Nanobody design against a YlbF family regulator

The target was a YlbF family regulator from Eubacteriales, possibly a single domain of the protein. Its binding site was mostly helical, with an aromatic region at one end and a more charged stretch at the other.

Target sequence: MAYFAGDDMDELLQECKKLNSMLLESKEYKKFVSARKNLRRNEDLERKLRDLYARNREIQEYSNNAYEETERLYAENDELLHNSIVNEYIRAESALCRLLRNMLDITADGIRFDYLDEGK

The starting binder was a nanobody (VHH) of 118 residues: QVQLVETGGGLVQAGGSLRLSCATSGFDFSDYIGGWYRQAPGKERELVASISSIGRTKYADSVKGRFTISRDNAKNTISLEMNSLKPDDTAVYYCNIRQEGPLGLSNWGQGTQVTVSS

This is the structural model for those sequences.
């Protein structure tokens, strides 16, 4: 490791840029880009899926009964959700989201913001 | 076909312990968030505990320190160890498997009754 006369923050941020480059080369990101491209080529499926996502977001933000409303939404869209192009997009998106979530969790592991609860 | 089956519920005295288990089949379990929810009569279903694909856990404040969620990807199971049970823990407990992402597709078990007597 090279000696720094400067700020450790600059070195940390450079490692973050390397991490970003690795993410952009990951199989998860590449599969997501490919799946998005395939979905975009089918305007009818893209429109239907956009509508499903919007309705789900509305349920999660505003519904007093989100569990039942979400179950009904999925049942009403069962055929769409099992379409191979749509399923591939959702699975690829999920895998990328999982990768990002795990990276954030690992990065923040061991950092304590709850010092008022001493010993935790 | 995706299936989730809960076991381990029952009647227990306050201060007692139970272990719930959820057997999953019909999908690749390793990529999902596992969870336990509960619903008491007249109340909305609430999250009790969740466990990510890499084992990171979250707990409702009301059960923190008393309940432990775990997963076994080789056996496709999610477990909930419940200690120091209170009457307020009485509910139907549901196993849940959820995808990461904006849509958050979920699958639910049938539920298992947990009753804690005082």
């Amino acid at each position: 490791m090279a000696y720094f006369a400067g700020d450790d923050m600059d070195e940390l941020l450079q490692e973050c840029k390397k991490l970003n480059s690795m993410l952009l080369e990951s199989k998860e990101y590449k599969k997501f880009v490919s799946a998005r491209k395939n979905l975009r080529r089918n305007e009818d499926l893209e429109r239907k899926l956009r509508d499903l996502y919007a309705r789900n977001r509305e349920i999660q933000e505003y519904s007093n009964n989100a569990y039942e409303e979400t179950e009904r939404l999925y049942a009403e869209n069962d055929e769409l959700l099992h379409n191979s192009i749509v399923n591939e997009y959702i699975r690829a998106e999920s895998a990328l989201c999982r990768l990002l979530r795990n990276m954030l969790d690992i990065t923040a592991d061991g950092i304590r913001f709850d010092y008022l609860d001493e010993g935790k | 076909q995706v299936q989730l089956v809960e076991t381990g519920g029952g009647l227990v005295q306050a201060g007692g312990s139970l272990r719930l288990s959820c057997a999953t089949s019909g999908f690749d379990f390793s990529d999902y968030i596992g969870g336990w929810y509960r619903q008491a009569p007249g109340k909305e279903r609430e999250l009790v505990a969740s466990i990510s694909s890499i084992g990171r856990t979250k707990y409702a404040d009301s059960v923190k320190g008393r309940f432990t969620i775990s997963r076994d990807n080789a056996k496709n199971t999610i477990s909930l160890e419940m200690n120091s049970l209170k009457p307020d823990d009485t509910a139907v407990y549901y196993c849940n498997i959820r995808q990461e992402g904006p849509l958050g597709l979920s699958n639910w078990g049938q539920g298992t009754q947990v009753t804690v007597s005082s």

Numbering runs sequentially along each chain, without an antibody scheme. All structures and binding outcomes here are computational predictions, and none was measured.

At the start, the binder's CDR3 lay along target Tyr53, Asn56, Tyr74 and Cys97. Its CDR1 met target Arg98, its CDR2 met target Asn102, Asp105 and Ile106, and its framework met target Tyr67 and Glu71. Each design was made from and compared with the template, meaning the best design so far.

1. S53T/R56S/P102L ranked lower than the template. In CDR2, Ser53 had only grazed the target, while Arg56 formed a salt bridge with target Asp105. CDR3 Pro102 had rested against target Tyr53 and Glu93. The mutations removed a charge pair and a backbone constraint together, and no reliable pose emerged to separate their effects.

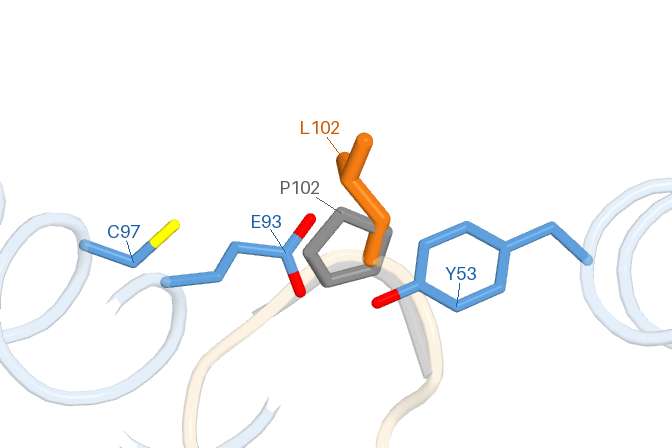
P102L beside target Tyr53, Glu93 and Cys97, with the old side chain gray, the new one orange and target residues blue. These views use one predicted model apiece and draw its polar contacts as dashes; the text follows the consensus of the predictions, so the two can differ.

2. R56N/G101A/G104R ranked far lower, and the binder could not be placed with confidence. Asparagine gave up the charge that had complemented target Asp105. In CDR3, Gly101 had skimmed target Cys97, and the Gly104 backbone had hydrogen-bonded to target Tyr74. Adding side chains there may have crowded or reshaped the loop.

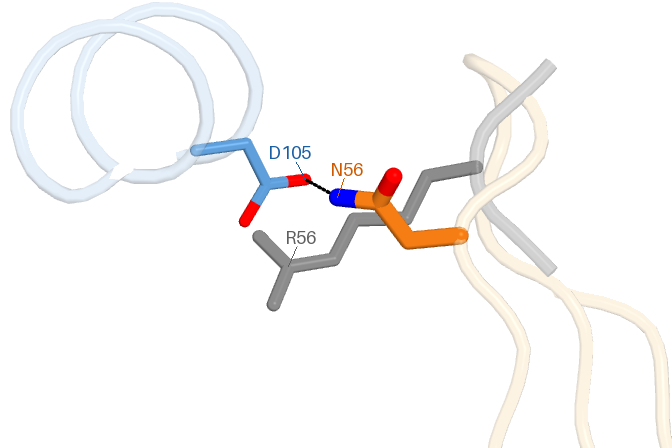
R56N beside target Asp105.

3. I54D/R56S/P102L fell far below the template, again without a dependable pose. It differed from design 1 in carrying I54D instead of S53T. CDR2 Ile54 had lain against target Asn102 and Ile106, so aspartate may have put a charge where a nonpolar surface fitted better, close to the acidic target Asp105.

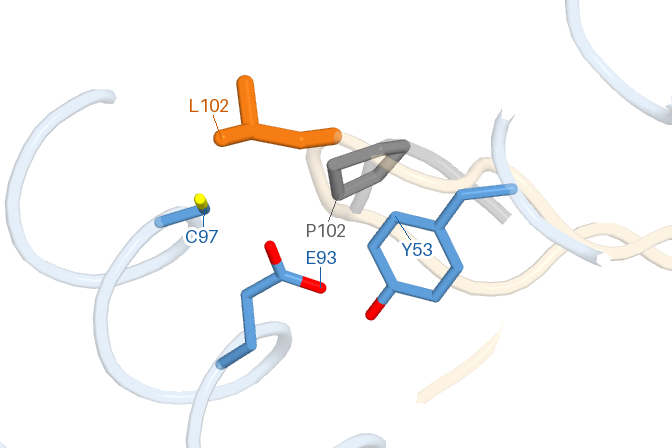
P102L near target Tyr53, Glu93 and Cys97.

4. Y32F/I54V/Q99W also ranked far lower. CDR1 Tyr32 had made no steady target contact, and CDR3 Gln99 had only brushed target Ile90 and Ser94. Tryptophan may have been too bulky there, while valine shortened the side chain facing target Ile106. The uncertain pose left the cause unresolved.

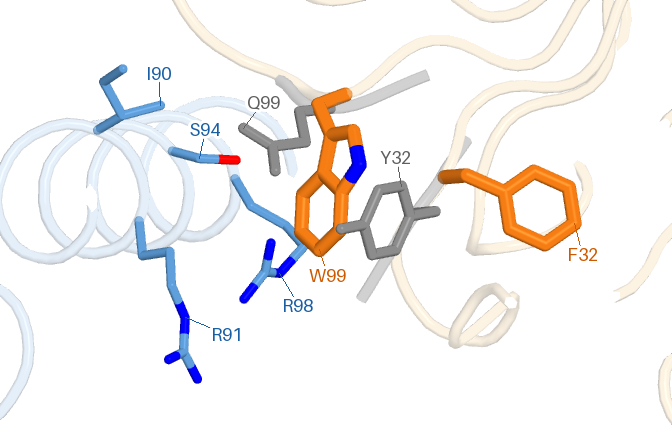
Q99W and Y32F with target Ile90, Arg91, Ser94 and Arg98.

5. Y32R/S53G/I54T ranked about level with the template, which was kept. Binder Arg32 and Gly53 made no steady target contact, and Thr54 kept only a light touch on target Asn102. The pose shifted: binder Pro102 lost target Tyr53 and Asn56, while binder Arg45 and Ser106 gained hydrogen bonds to target Ser63 and Tyr74, respectively. These gains may have offset the losses.

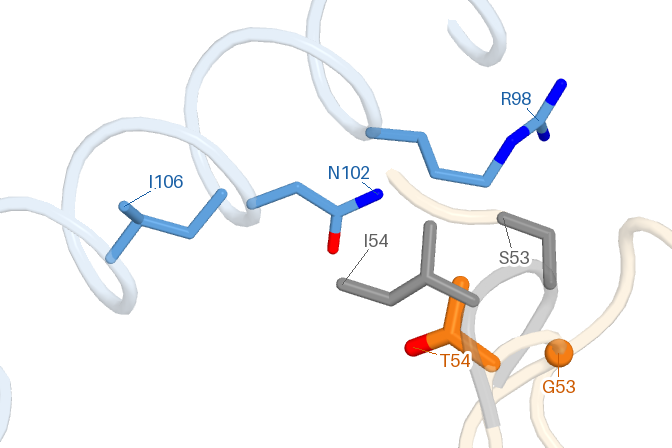
I54T and S53G with target Arg98, Asn102 and Ile106.

6. L105A ranked lower on its own. CDR3 Leu105 had leaned on the ring of target Tyr74, and the alanine version had no well-defined pose. This suggested that the leucine's hydrophobic bulk helped seat the loop.

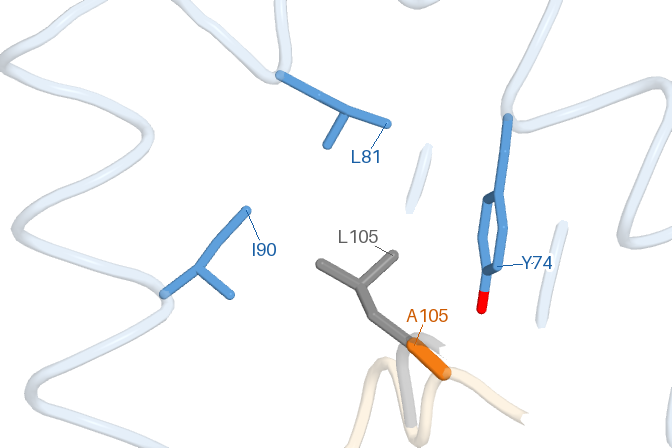
L105A near target Tyr74, Leu81 and Ile90.

7. R56S alone left the ranking essentially unchanged, and the template stayed. Binder Ser56 still touched target Asp105, though the salt bridge was gone. That charge pair therefore seemed dispensable, and R56S by itself was unlikely to explain designs 1 and 3.

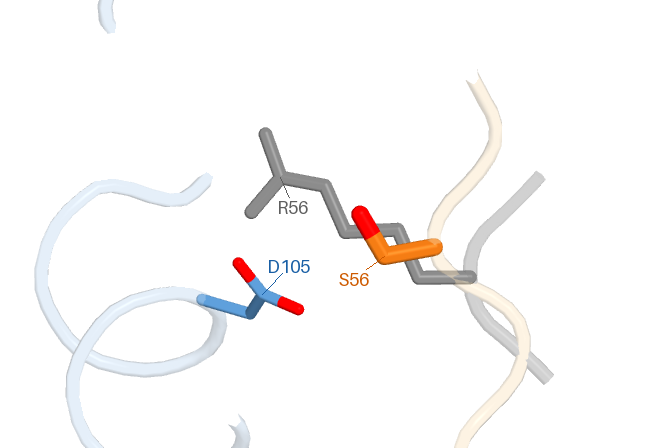
R56S beside target Asp105.

8. With E100L/P102S/S106T, the design ranked lower and its placement was uncertain. Binder Glu100 had stretched along target Cys97, Arg98 and Arg101, with its backbone hydrogen-bonded to target Ser94. Leucine removed polarity beside those arginines, and serine probably loosened the loop at Pro102. Binder Ser106 had been only marginally in contact with target Tyr74.

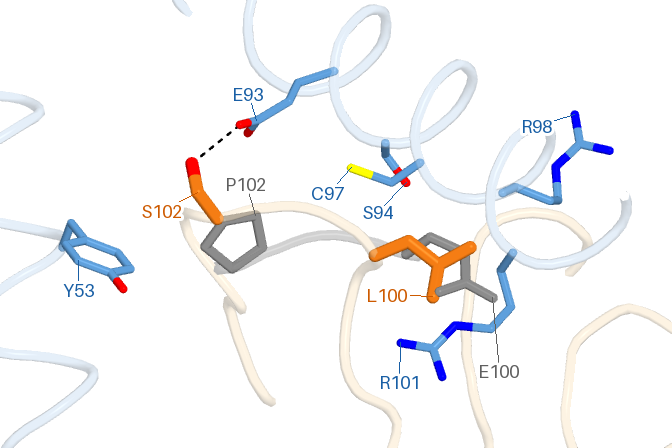
E100L and P102S with target Tyr53, Glu93, Ser94, Cys97, Arg98 and Arg101.

9. S53F/P102L/G104P ranked below the template and gave no trustworthy pose. Phenylalanine added bulk near target Arg98 and Asn102. Moving the proline from binder position 102 to 104 may have distorted CDR3, whose backbone had hydrogen-bonded to target Asn56 and Tyr74 at those positions.

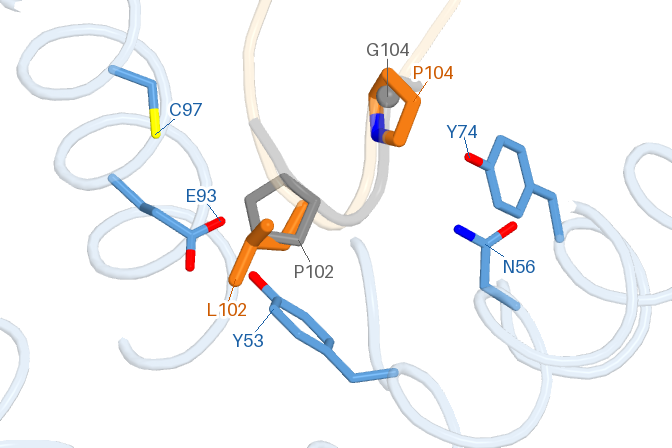
P102L and G104P with target Tyr53, Asn56, Tyr74, Glu93 and Cys97.

10. The single mutation E100I ranked far lower. No convincing pose remained, so binder position 100 was clearly sensitive in the predictions. Isoleucine branches next to the backbone and has no polar tip, which may have kept it from lying along target Cys97, Arg98 and Arg101 as glutamate had.

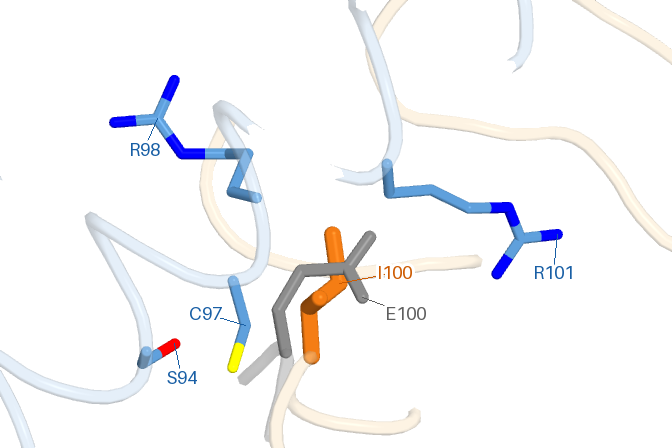
E100I with target Ser94, Cys97, Arg98 and Arg101.

11. L103A ranked higher and became the template. CDR3 Leu103 had contacted target Leu52, Tyr53, Asn56 and Tyr74, whereas alanine rested only against Tyr53. The pose shifted, and the backbones of binder Ala103 and Gly104 hydrogen-bonded to target Asn56 in place of Pro102. Framework Arg45 stopped leaning on target Tyr67 and bonded to the backbone of target Gln60 and Ser63. Removing the leucine apparently let the binder settle into a better position.

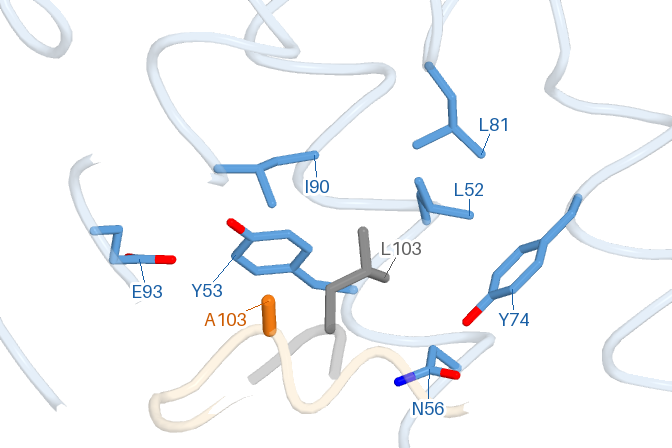
L103A with target Leu52, Tyr53, Asn56, Tyr74, Leu81, Ile90 and Glu93.

12. D31E/R56S/A103K ranked higher and was carried forward as the template. Binder Glu31 kept the salt bridge to target Arg98 but lost the backbone hydrogen bond, and Ser56 replaced the salt bridge to target Asp105 with a hydrogen bond. Binder Lys103 stayed against target Tyr53, as its long aliphatic stem allows, and Leu105 joined it there. Other contacts were lost, including those of binder Glu100 with target Ser94 and Pro102 with target Glu93, so the source of the gain was unclear.

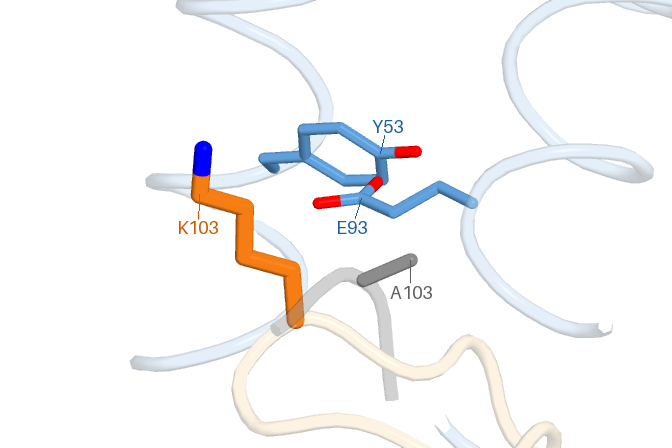
A103K beside target Tyr53 and Glu93.

13. S52R/E100R/S106D dropped far down the ranking, with no reliable placement. Binder Ser52 had lightly touched target Asn102 and Asp105, and the Ser106 backbone had bonded to target Tyr74. The new arginines brought positive charge toward target Arg98 and Arg101, making repulsion plausible, although the aspartate could also have contributed.

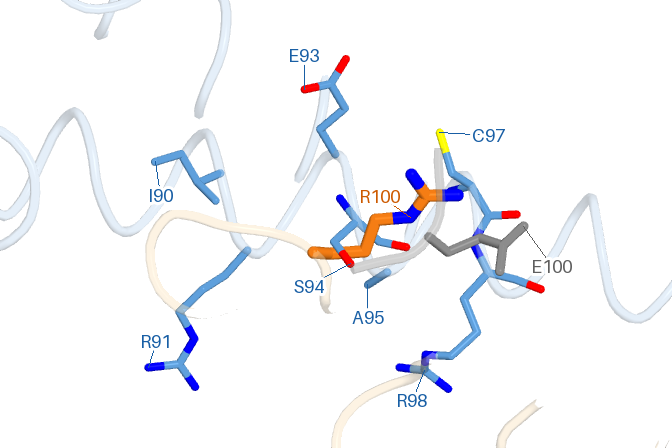
E100R, laid onto the template's pose, with target Ile90, Glu93, Ser94, Cys97 and Arg98.

14. E100Y ranked about the same as the template and was not retained. Binder Tyr100 covered target Cys97, Arg98 and Arg101 and restored the backbone bond to target Ser94. Meanwhile, binder Glu31 lost its salt bridge and Ser56 lost target Asp105. Negative charge was evidently optional at position 100, perhaps because an aromatic ring can also lie favorably against arginines.

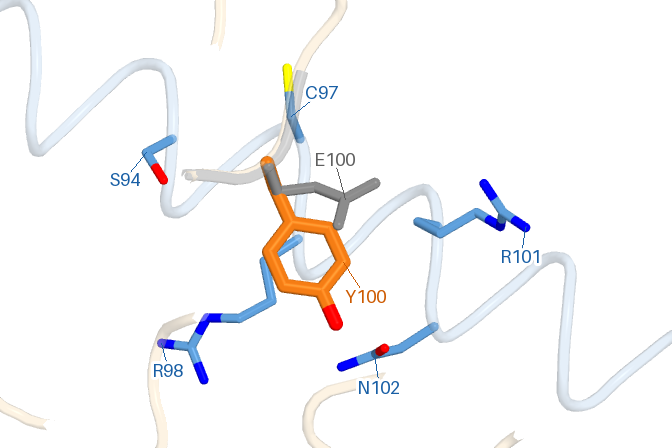
E100Y with target Ser94, Cys97, Arg98, Arg101 and Asn102.

15. K58H/E100R/N107L ranked far lower and lacked a credible pose. Histidine should have eased the like-charge proximity of binder Lys58 to target Arg101, but Arg100 introduced another. Binder Asn107 had only skirted target Glu71 and Tyr74. Sharing E100R with design 13 made that mutation the leading suspect, though it was never tested alone.

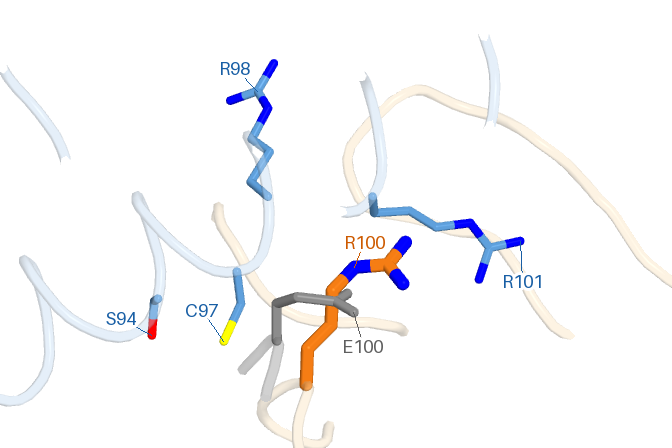
E100R with target Ser94, Cys97, Arg98 and Arg101.

16. S53K/S56G/S106K likewise ranked far lower. Binder Lys53 put positive charge near target Arg98, Gly56 removed the hydroxyl available to target Asp105, and Lys106 added a long, charged side chain near target Tyr74. With the pose undetermined, any of these could have been responsible.

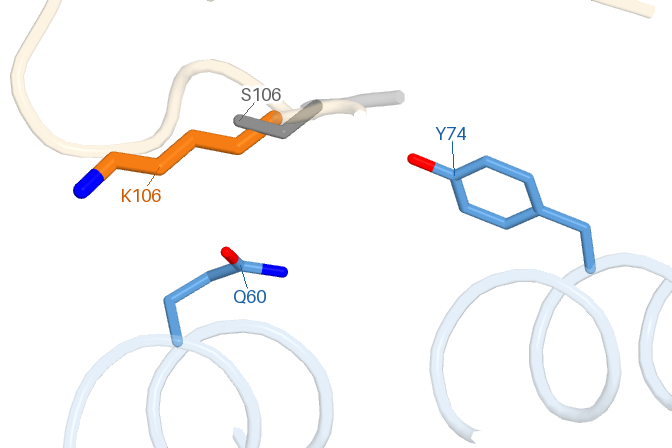
S106K near target Gln60 and Tyr74.

17. Q99L/G101L/G104L came out far lower, with no secure pose. Binder Gln99 and Gly101 had made only glancing contacts, while the Gly104 backbone had bonded to target Asn56. The leucines offered more hydrophobic surface, but the loop may have needed its glycines to bend and approach the helices closely.

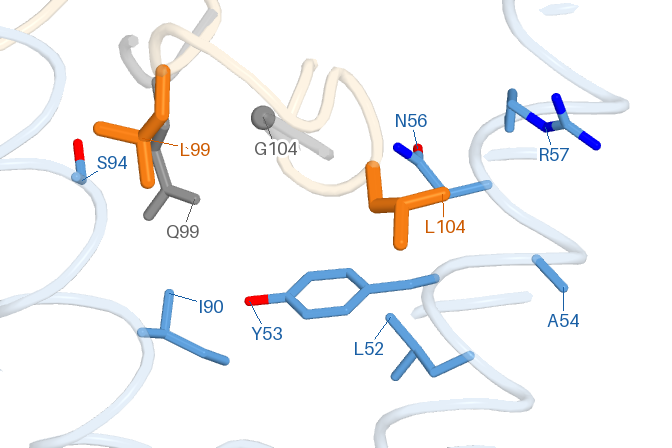
G104L and Q99L, laid onto the template's pose, with target Leu52, Tyr53, Asn56, Ile90 and Ser94.

18. S52T/S53E/E100Y ranked higher and became the template. Both CDR2 serines had been on the fringe of the interface. Now binder Thr52 pressed against target Arg101, and Glu53 formed a salt bridge with target Arg98, taking over from Glu31. The binder's Ser30 backbone also bonded to that arginine, and Tyr100 kept the contacts of Glu100. Since E100Y alone had been neutral, the gain probably required one or both CDR2 mutations, possibly working with the tyrosine.

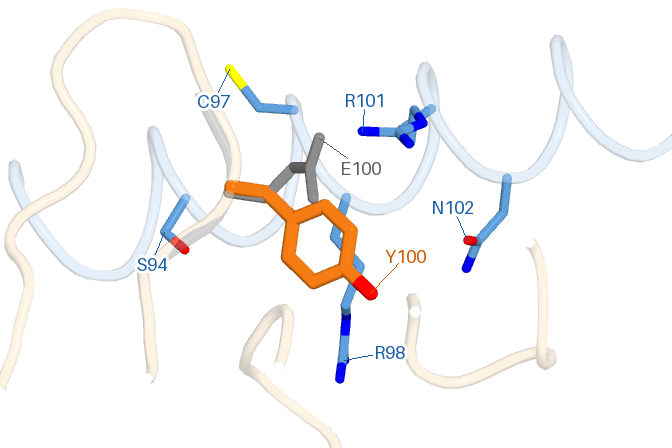
E100Y with target Ser94, Cys97, Arg98, Arg101 and Asn102.

19. S56A/N96I/G104N ranked far lower, leaving the template in place. Binder Ala56 still touched target Asp105 but could not hydrogen-bond through its side chain, and position 96 remained out of steady contact. Binder Asn104 lost glycine's backbone bond to target Asn56, although Lys103 gained one. The lost bonds may have mattered, but the contacts did not fully explain so large a drop.

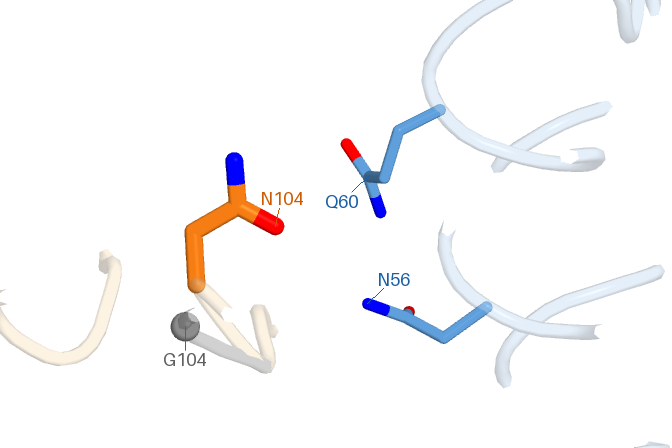
G104N beside target Asn56 and Gln60.

Design 18 was the best overall. It carried D31E/S52T/S53E/R56S/E100Y/L103K relative to the start, ranked far higher, and had a confidently predicted interface.

Final sequence: QVQLVETGGGLVQAGGSLRLSCATSGFDFSEYIGGWYRQAPGKERELVASITEIGSTKYADSVKGRFTISRDNAKNTISLEMNSLKPDDTAVYYCNIRQYGPKGLSNWGQGTQVTVSS

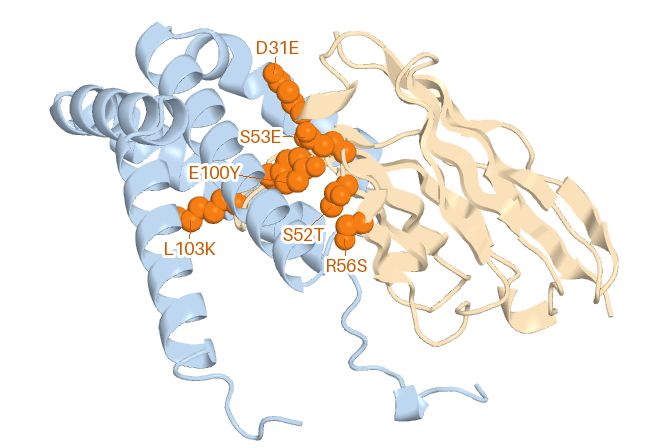
The final complex, with the target pale blue, the binder pale orange and side chains that differ from the start as orange spheres.

Around target Cys97, Arg98 and Arg101, the predictions favored tyrosine or glutamate at binder position 100, with Thr52 and an acidic Glu53 alongside. Isoleucine at 100 was disfavored, as was every design adding positive charge at 52, 53 or 100. Nearby, binder Ile54 covered target Asn102 and Ile106, though a design with threonine there held its rank. Either serine or arginine at binder position 56 suited target Asp105.

Around target Leu52, Tyr53, Asn56 and Tyr74, the predictions favored a hydrophobic Leu105 in the binder, alanine or lysine over leucine at 103, and backbone hydrogen bonds from Gly104 and Ser106. Replacing binder Gly101, Pro102 or Gly104 always accompanied a lower rank and seems best avoided, although none was changed alone.

The framework, never mutated, completed the modelled interface. Binder Arg45 bonded to the target backbone at Ile59, Gln60 and Ser63, Gln39 bonded to target Asn64, Trp108 and Gln110 lay against target Tyr67, and Asp61 paired with target Lys120. Overall, the predictions favored a binder that preserves its CDR3 shape and complements the target's arginines with acidic and aromatic side chains.